An aspartate on a helix of S-adenosylmethionine decarboxylase proenzyme, from a Bdellovibrionales bacterium, was the landmark of this site, with a loop of a 121-residue nanobody gathered around it.

The target sequence: MNLDPDMSPESEEFEHLLGLHTIVEYIGAEREVIAHASALEPILLEAVRVCGATYIDHRVNQFVPYGASGVVLIAESHISFHSWPEHCYMAMDLFTCNLSMDASGAVQYVADRIGAERFESRVLKRGF

The starting nanobody: QVQLVESGGGLVQAGGSLRLSCAASGFTGNVWRMEWYRQAPGKEREGVASITGYGHGTRYADSVKGRFTISRDNAKNTVYLQMNSLKPEDTAVYYCNVNVYYLDIGNKGYWGQGTQVTVSA

The two are predicted to dock like this:
Amino acid sequence: MNLDPDMSPESEEFEHLLGLHTIVEYIGAEREVIAHASALEPILLEAVRVCGATYIDHRVNQFVPYGASGVVLIAESHISFHSWPEHCYMAMDLFTCNLSMDASGAVQYVADRIGAERFESRVLKRGF
Amino acid sequence: QVQLVESGGGLVQAGGSLRLSCAASGFTGNVWRMEWYRQAPGKEREGVASITGYGHGTRYADSVKGRFTISRDNAKNTVYLQMNSLKPEDTAVYYCNVNVYYLDIGNKGYWGQGTQVTVSA
Repeated sequence: MNLDPDMSPESEEFEHLLGLHTIVEYIGAEREVIAHASALEPILLEAVRVCGATYIDHRVNQFVPYGASGVVLIAESHISFHSWPEHCYMAMDLFTCNLSMDASGAVQYVADRIGAERFESRVLKRGF
Repeated sequence: QVQLVESGGGLVQAGGSLRLSCAASGFTGNVWRMEWYRQAPGKEREGVASITGYGHGTRYADSVKGRFTISRDNAKNTVYLQMNSLKPEDTAVYYCNVNVYYLDIGNKGYWGQGTQVTVSA
């Protein structure tokens, strides 16, 4: 089942469109940056400000010997991430119930700060 | 429509300087990456320098490090290449490449028409 709605008129409509979920693949990222929770934490916290979200709390975890994952809670839902320094890769997602919020600045900001060579993103519409 | 306007090329003597500009317009996304490439006669196009939207990611070809500087003005969506200590081997057509990020489409790249740089001995 495709969770990303088809562009056909019938498949694009939700009776209740409740959220936008941005899924991001960061590729060719700098190993030294994405290896350490201490480097990633300030980057993700600033991404909250860049997209205009309201910070609530966060938790990050440092993997041994390297790599990190974490979640930032925002009033609009969350940002989460998981890095694989051994693949120069980081996964990130941003979920928001504020349908007017534009995640594009935050996605680009993170790409810049972790030194990604490229990145890909998709937006999933959430609702019923 | 997306438009790229390149300028600043020309003829200069070895040891001289030139500054290239490329202004990008006609898009609604964010300019994520701006790059300069060059192609000398009979050679393949090669990357020269690149810069990201927030300026944290600058990269240079080994052959131009220390001599060329890339910069950008985000208010004008314009990228610059300051070329100092020019050598005859820098003679090439220089191309601007602009990568625009669109949230639900991804990245789209656009090429300029090129500007000639000729460095005489």

All structures and binding effects here were computed, not measured. Numbering runs sequentially along each chain, without an antibody scheme.

That aspartate, target Asp112, took hydrogen bonds from the binder's Thr52 and CDR2 backbone. CDR1 lay against the same helix, and CDR3 reached from it to the strand carrying target Phe119, Ser121 and Val123. Each candidate was made by editing the baseline, the best binder so far.

The first candidate combined p.Thr52Asn, p.Tyr54Asn and p.Asp104Val. Thr52 had bonded to target Asp112, Tyr54 had covered target Gln108, Tyr109 and Asp112, and Asp104 had bonded to the backbone of target Val123. So edited, the binder was predicted to bind far less strongly. No reliable pose emerged, perhaps because CDR2 had lost its fit around the aspartate.

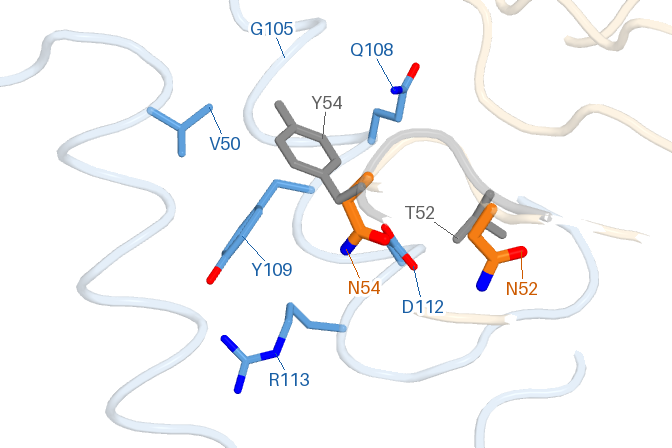
The p.Tyr54Asn and p.Thr52Asn edits are laid onto the earlier pose near target Gln108, Tyr109 and Asp112, with old side chains gray, new ones orange and target residues blue. Dashes in these pictures mark polar contacts in a single prediction; the discussion ignores those that don't recur across predictions.

Next came p.Asn30His, p.Gly53Thr and p.Gly55Ser. Asn30 had hydrogen-bonded to target Ser104, Gly53 had grazed the helix, and the Gly55 backbone had bonded to target Asp112. In predicted binding, this variant was severely impaired. It could not be placed with confidence; position 55 may need glycine's backbone freedom, though that edit was not isolated.

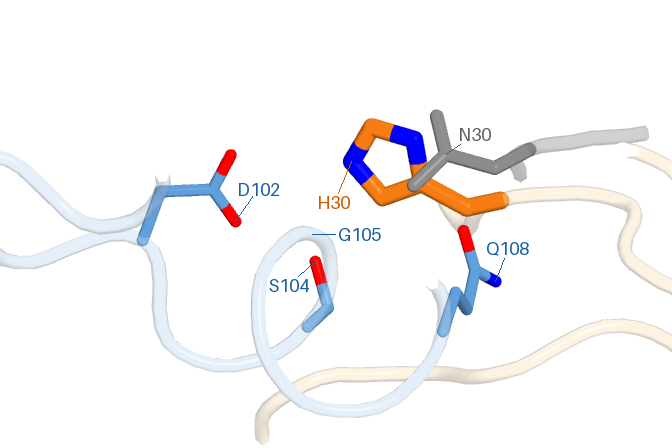
The p.Asn30His edit is shown beside target Ser104 and Gln108.

The pair p.Gly53Lys and p.Leu103Tyr replaced that grazing glycine and a CDR3 leucine resting against target Ala103, Ser104 and Val123. The change increased the modelled affinity, and both edits entered the baseline. Tyr103 kept the leucine's contacts and reached target Thr22 with packing and a hydrogen bond, which plausibly suited a longer ring with a polar tip. Lys53 still hardly met the target, while binder Arg59 gained a salt bridge to target Glu30.

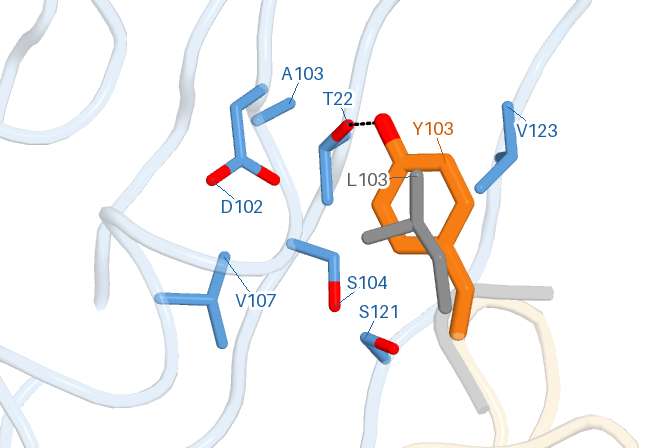
The p.Leu103Tyr edit is shown among target Thr22, Ala103, Ser104 and Val123.

Another candidate carried p.Asn30Leu and p.Tyr101Gln. Asn30 had touched target Ser104 and Gln108; Tyr101 had sat between helix and strand, against target Ser104, Val107, Gln108 and Phe119, hydrogen-bonding to Ser121. The variant bound far worse, by prediction. It had no dependable pose, and glutamine probably could not fill the ring's place.

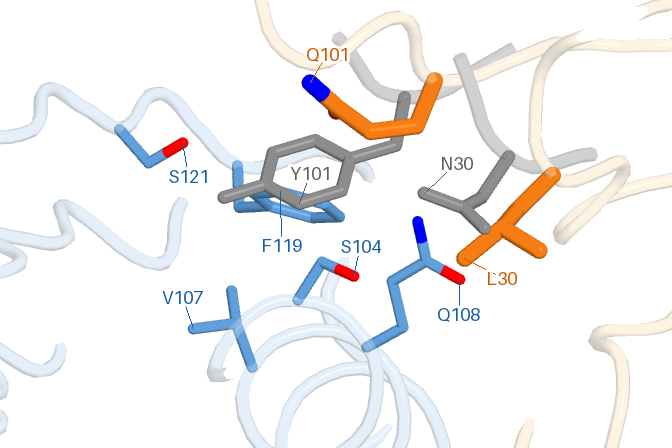
The p.Tyr101Gln and p.Asn30Leu edits appear with target Ser104, Gln108, Phe119 and Ser121.

The reversion p.Tyr103Leu came with p.Asn107Ser. Tyr103 had reached target Thr22, and Asn107 had bonded to the backbone of target Phe119. With these edits, the binder was expected to bind less strongly. Ser107 preserved the asparagine's contacts, whereas Leu103 lost target Thr22 and Ala103, suggesting that the tyrosine had been useful.

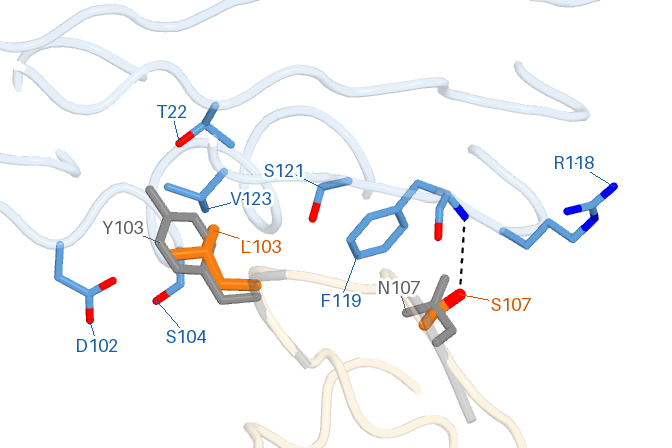
The p.Tyr103Leu and p.Asn107Ser edits appear with target Thr22, Phe119 and Val123.

Also in CDR3, p.Asp104Gln and p.Gly109Asn replaced the aspartate bonded to target Val123 and a glycine with no lasting partner. Predicted binding was improved, and this became the baseline. Gln104 leaned on Val123 without the hydrogen bond, and Asn109 found no steady partner, so local contacts did not explain the gain. The pose shifted, bringing binder Val2 against target Asn2 and Asp4.

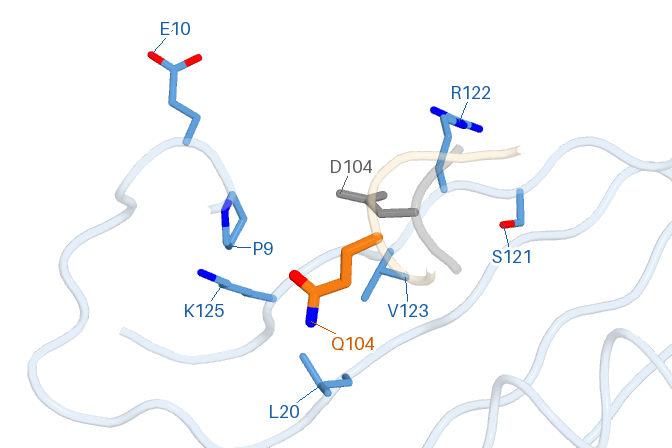
The p.Asp104Gln edit is shown near target Leu20, Val123 and Lys125.

Then came p.Lys53Asn and p.Tyr102His. Lys53 had only brushed the helix, while Tyr102 had lain against target Asp4 and Pro5, hydrogen-bonding to the former. The change decreased the computed affinity. Asn53 gained a bond to target Gln108, but His102 and binder Val2 both let go of the target's N-terminal segment, which may have cost more.

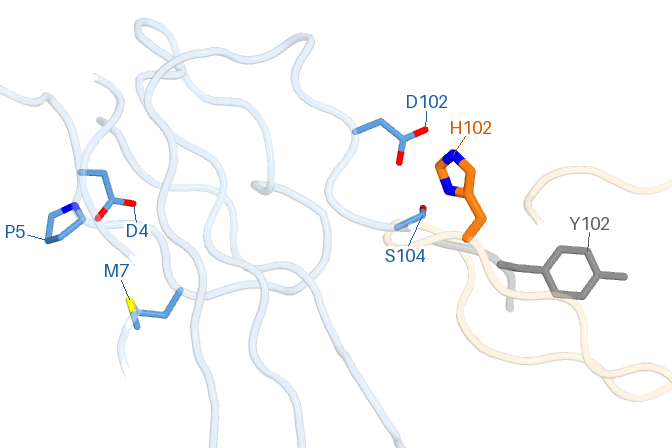
The p.Tyr102His edit is shown with target Asp4, Pro5, Asp102 and Ser104.

The edits p.Thr52Ser and p.Tyr101Leu altered the threonine on target Asp112 and the tyrosine bonded to target Ser121. This variant was predicted to bind much worse. No convincing pose was found. Serine retains a hydroxyl, whereas leucine has neither ring nor hydroxyl, making position 101 the likelier cause.

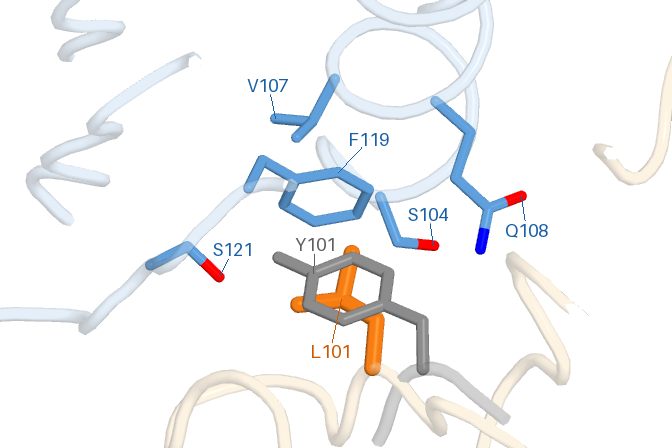
The p.Tyr101Leu edit is shown among target Val107, Phe119 and Ser121.

In the next candidate, p.Lys53Ser accompanied p.Tyr103Asn. The lysine had made little contact, while the tyrosine had spanned target Thr22, Ala103, Ser104 and Val123. Edited this way, the binder was expected to bind far less strongly. Its placement was uncertain; asparagine was presumably too short and polar for that patch.

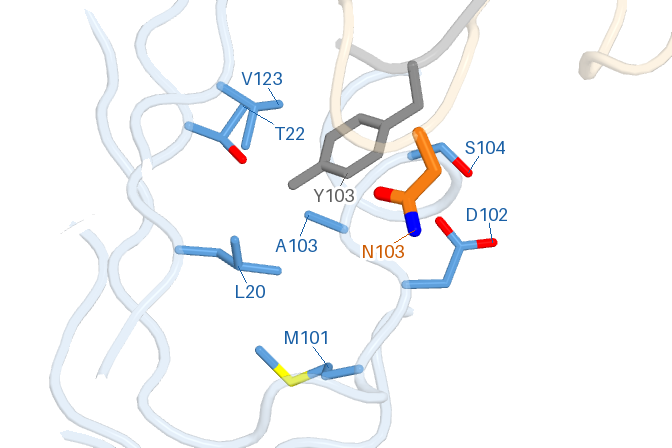
The p.Tyr103Asn edit appears beside target Thr22, Ala103 and Val123.

A triple edit followed: p.Gly29Leu, p.Tyr103Trp and p.Tyr110Ile. Gly29 had skimmed target Asp4, Tyr103 had bonded to target Thr22, and Tyr110 had held target Asn2 and the Leu3 backbone. Computed binding was greatly impaired. Without a trustworthy pose, crowding by tryptophan or leucine could not be told apart from loss of the N-terminal contacts.

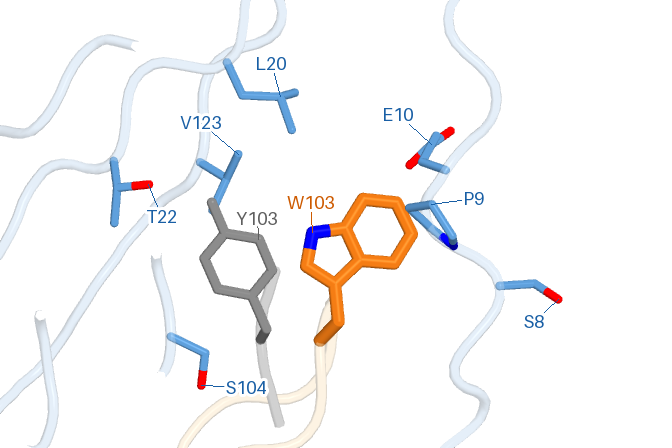
The p.Tyr103Trp edit is laid onto the earlier pose near target Leu20, Thr22 and Val123.

Another candidate joined p.Gly26Arg, p.Tyr54Ala and p.Tyr103Ala. Gly26 had scarcely reached target Asp4, whereas Tyr54 had covered the helix and Tyr103 the patch by target Thr22. The change sharply decreased the predicted affinity. The pose was unresolved, and stripping both rings to methyl groups probably removed too much packing.

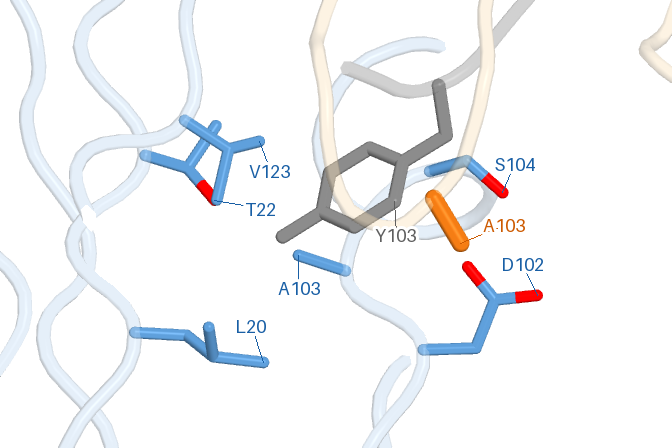
The p.Tyr103Ala edit is shown with target Thr22, Ser104 and Val123.

The p.Gly26Arg edit recurred with p.Asn30Asp and p.Lys108Tyr. In this baseline, Gly26 lay at the fringe of target Asp4, Asn30 only brushed target Ser104 and Gln108, and Lys108 rested on target Pro5. The variant bound better in the prediction, and all three edits were carried forward. Asp30 hydrogen-bonded to both Ser104 and Gln108, while Arg26 and Tyr108 had no stable partners and binder Thr28 left target Asp4. A carboxylate accepting bonds from a hydroxyl and an amide was the most visible explanation, though not one tested alone.

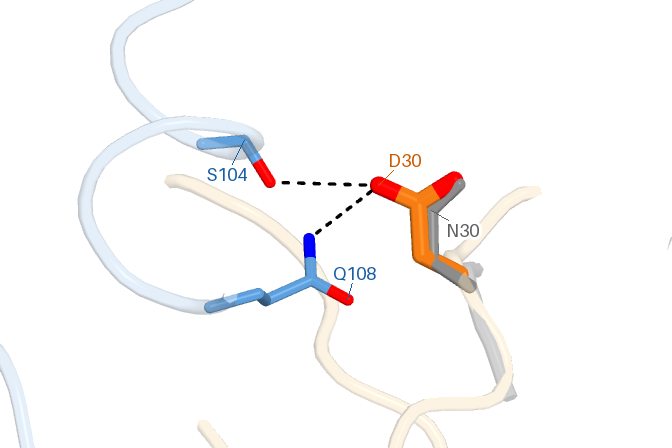
The p.Asn30Asp edit appears beside target Ser104 and Gln108.

Next, p.Lys53Arg and p.Tyr101Asp replaced the lysine, whose backbone now bonded to target Asp112, and the ring between helix and strand. With this pair, the binder was predicted to bind far less strongly. No credible pose remained; burying a carboxylate beside target Val107 and Phe119 would likely be costly.

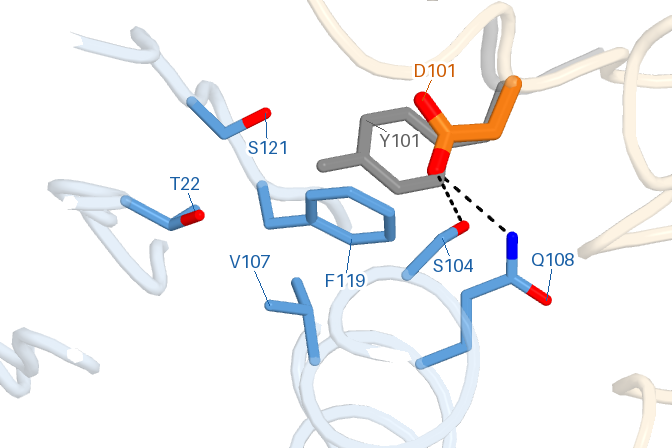
The p.Tyr101Asp edit is shown among target Val107, Phe119 and Ser121.

The pair p.Asp30Leu and p.Tyr101Phe changed the residue bonded to target Ser104 and Gln108 and the one bonded to target Ser121. Modelled binding was heavily impaired. Leu30 still lay on the helix, and Phe101 kept most of the tyrosine's packing, but their hydrogen bonds were gone. Nonpolar contact alone seemed insufficient, although the loss could not be divided between the positions.

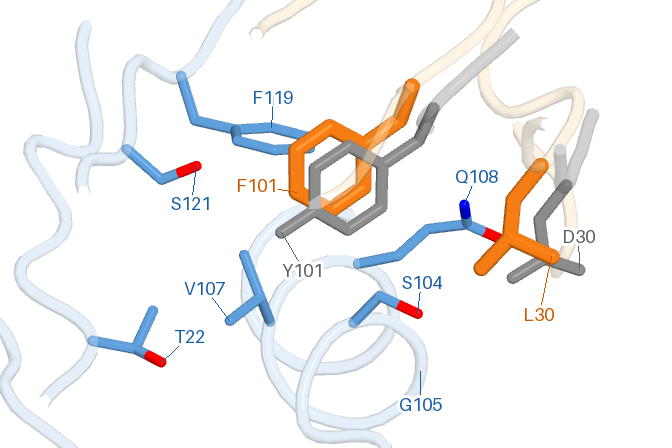
The p.Tyr101Phe and p.Asp30Leu edits appear with target Ser104, Gln108 and Ser121.

With p.Tyr101Trp and p.Asn107Ser, the edits fell on two residues that had touched target Phe119. The change greatly decreased the expected affinity. There was no reliable pose to inspect, but Ser107 had kept its contacts in an earlier candidate, so the bulky indole was the stronger suspect.

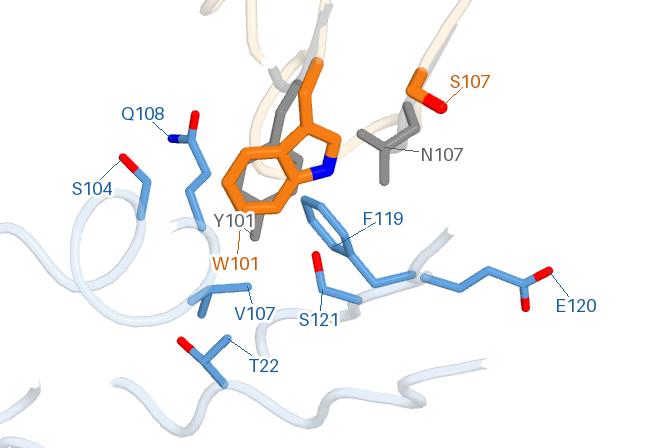
The p.Tyr101Trp and p.Asn107Ser edits appear with target Val107, Phe119 and Ser121.

The edits p.Tyr54His and p.Tyr103Leu replaced the ring over target Gln108, Tyr109 and Asp112 and the ring reaching target Thr22. The variant bound far worse, as computed. His54 lost Gln108, and Leu103 lost target Thr22 and Ala103 despite regaining a backbone bond to target Ser121. Binder Trp32 and Thr52 also loosened their hold on Asp112, so the smaller side chains may have weakened both ends of the interface.

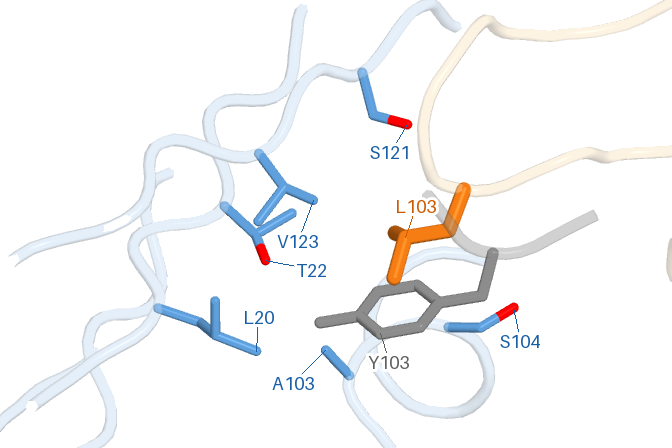
The p.Tyr103Leu edit is shown with target Thr22, Ala103, Ser121 and Val123.

The best design overall was the twelfth candidate, carrying p.Gly26Arg, p.Asn30Asp, p.Gly53Lys, p.Leu103Tyr, p.Asp104Gln, p.Lys108Tyr and p.Gly109Asn. It was predicted to bind far better than the start, with a confidently modelled interface.

Its sequence: QVQLVESGGGLVQAGGSLRLSCAASRFTGDVWRMEWYRQAPGKEREGVASITKYGHGTRYADSVKGRFTISRDNAKNTVYLQMNSLKPEDTAVYYCNVNVYYYQIGNYNYWGQGTQVTVSA

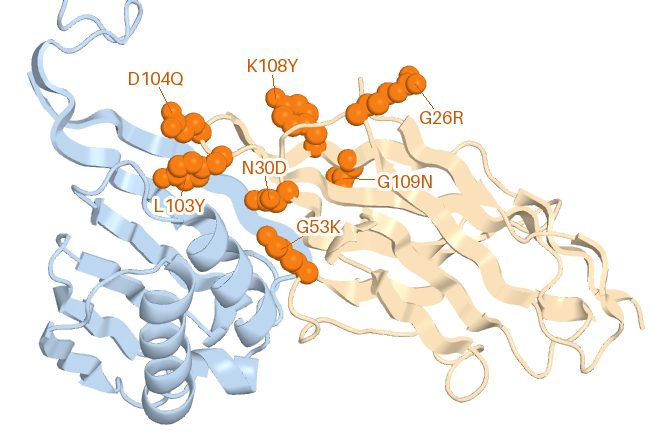
The whole final complex is shown with the target pale blue, the binder pale orange and side chains that differ from the start as orange spheres.

The predictions favored a binder that surrounded target Asp112 with Thr52, Trp32 and the CDR2 backbone, laid Tyr54 over the helix, and reached the target backbone just beyond it with Arg33 and Arg59; the tryptophan and these arginines were never varied. They favored packing combined with hydrogen bonding: tyrosine at binder position 101 for target Phe119 and Ser121, tyrosine at 103 for target Thr22 and Val123, and a small acceptor such as aspartate at 30 for target Ser104 and Gln108. Edits always came in groups, so single assignments remained inferences. Still, every candidate that replaced binder Tyr54, Tyr101 or Tyr103 was predicted to bind worse, making smaller side chains, and even other aromatic rings, the substitutions to avoid there.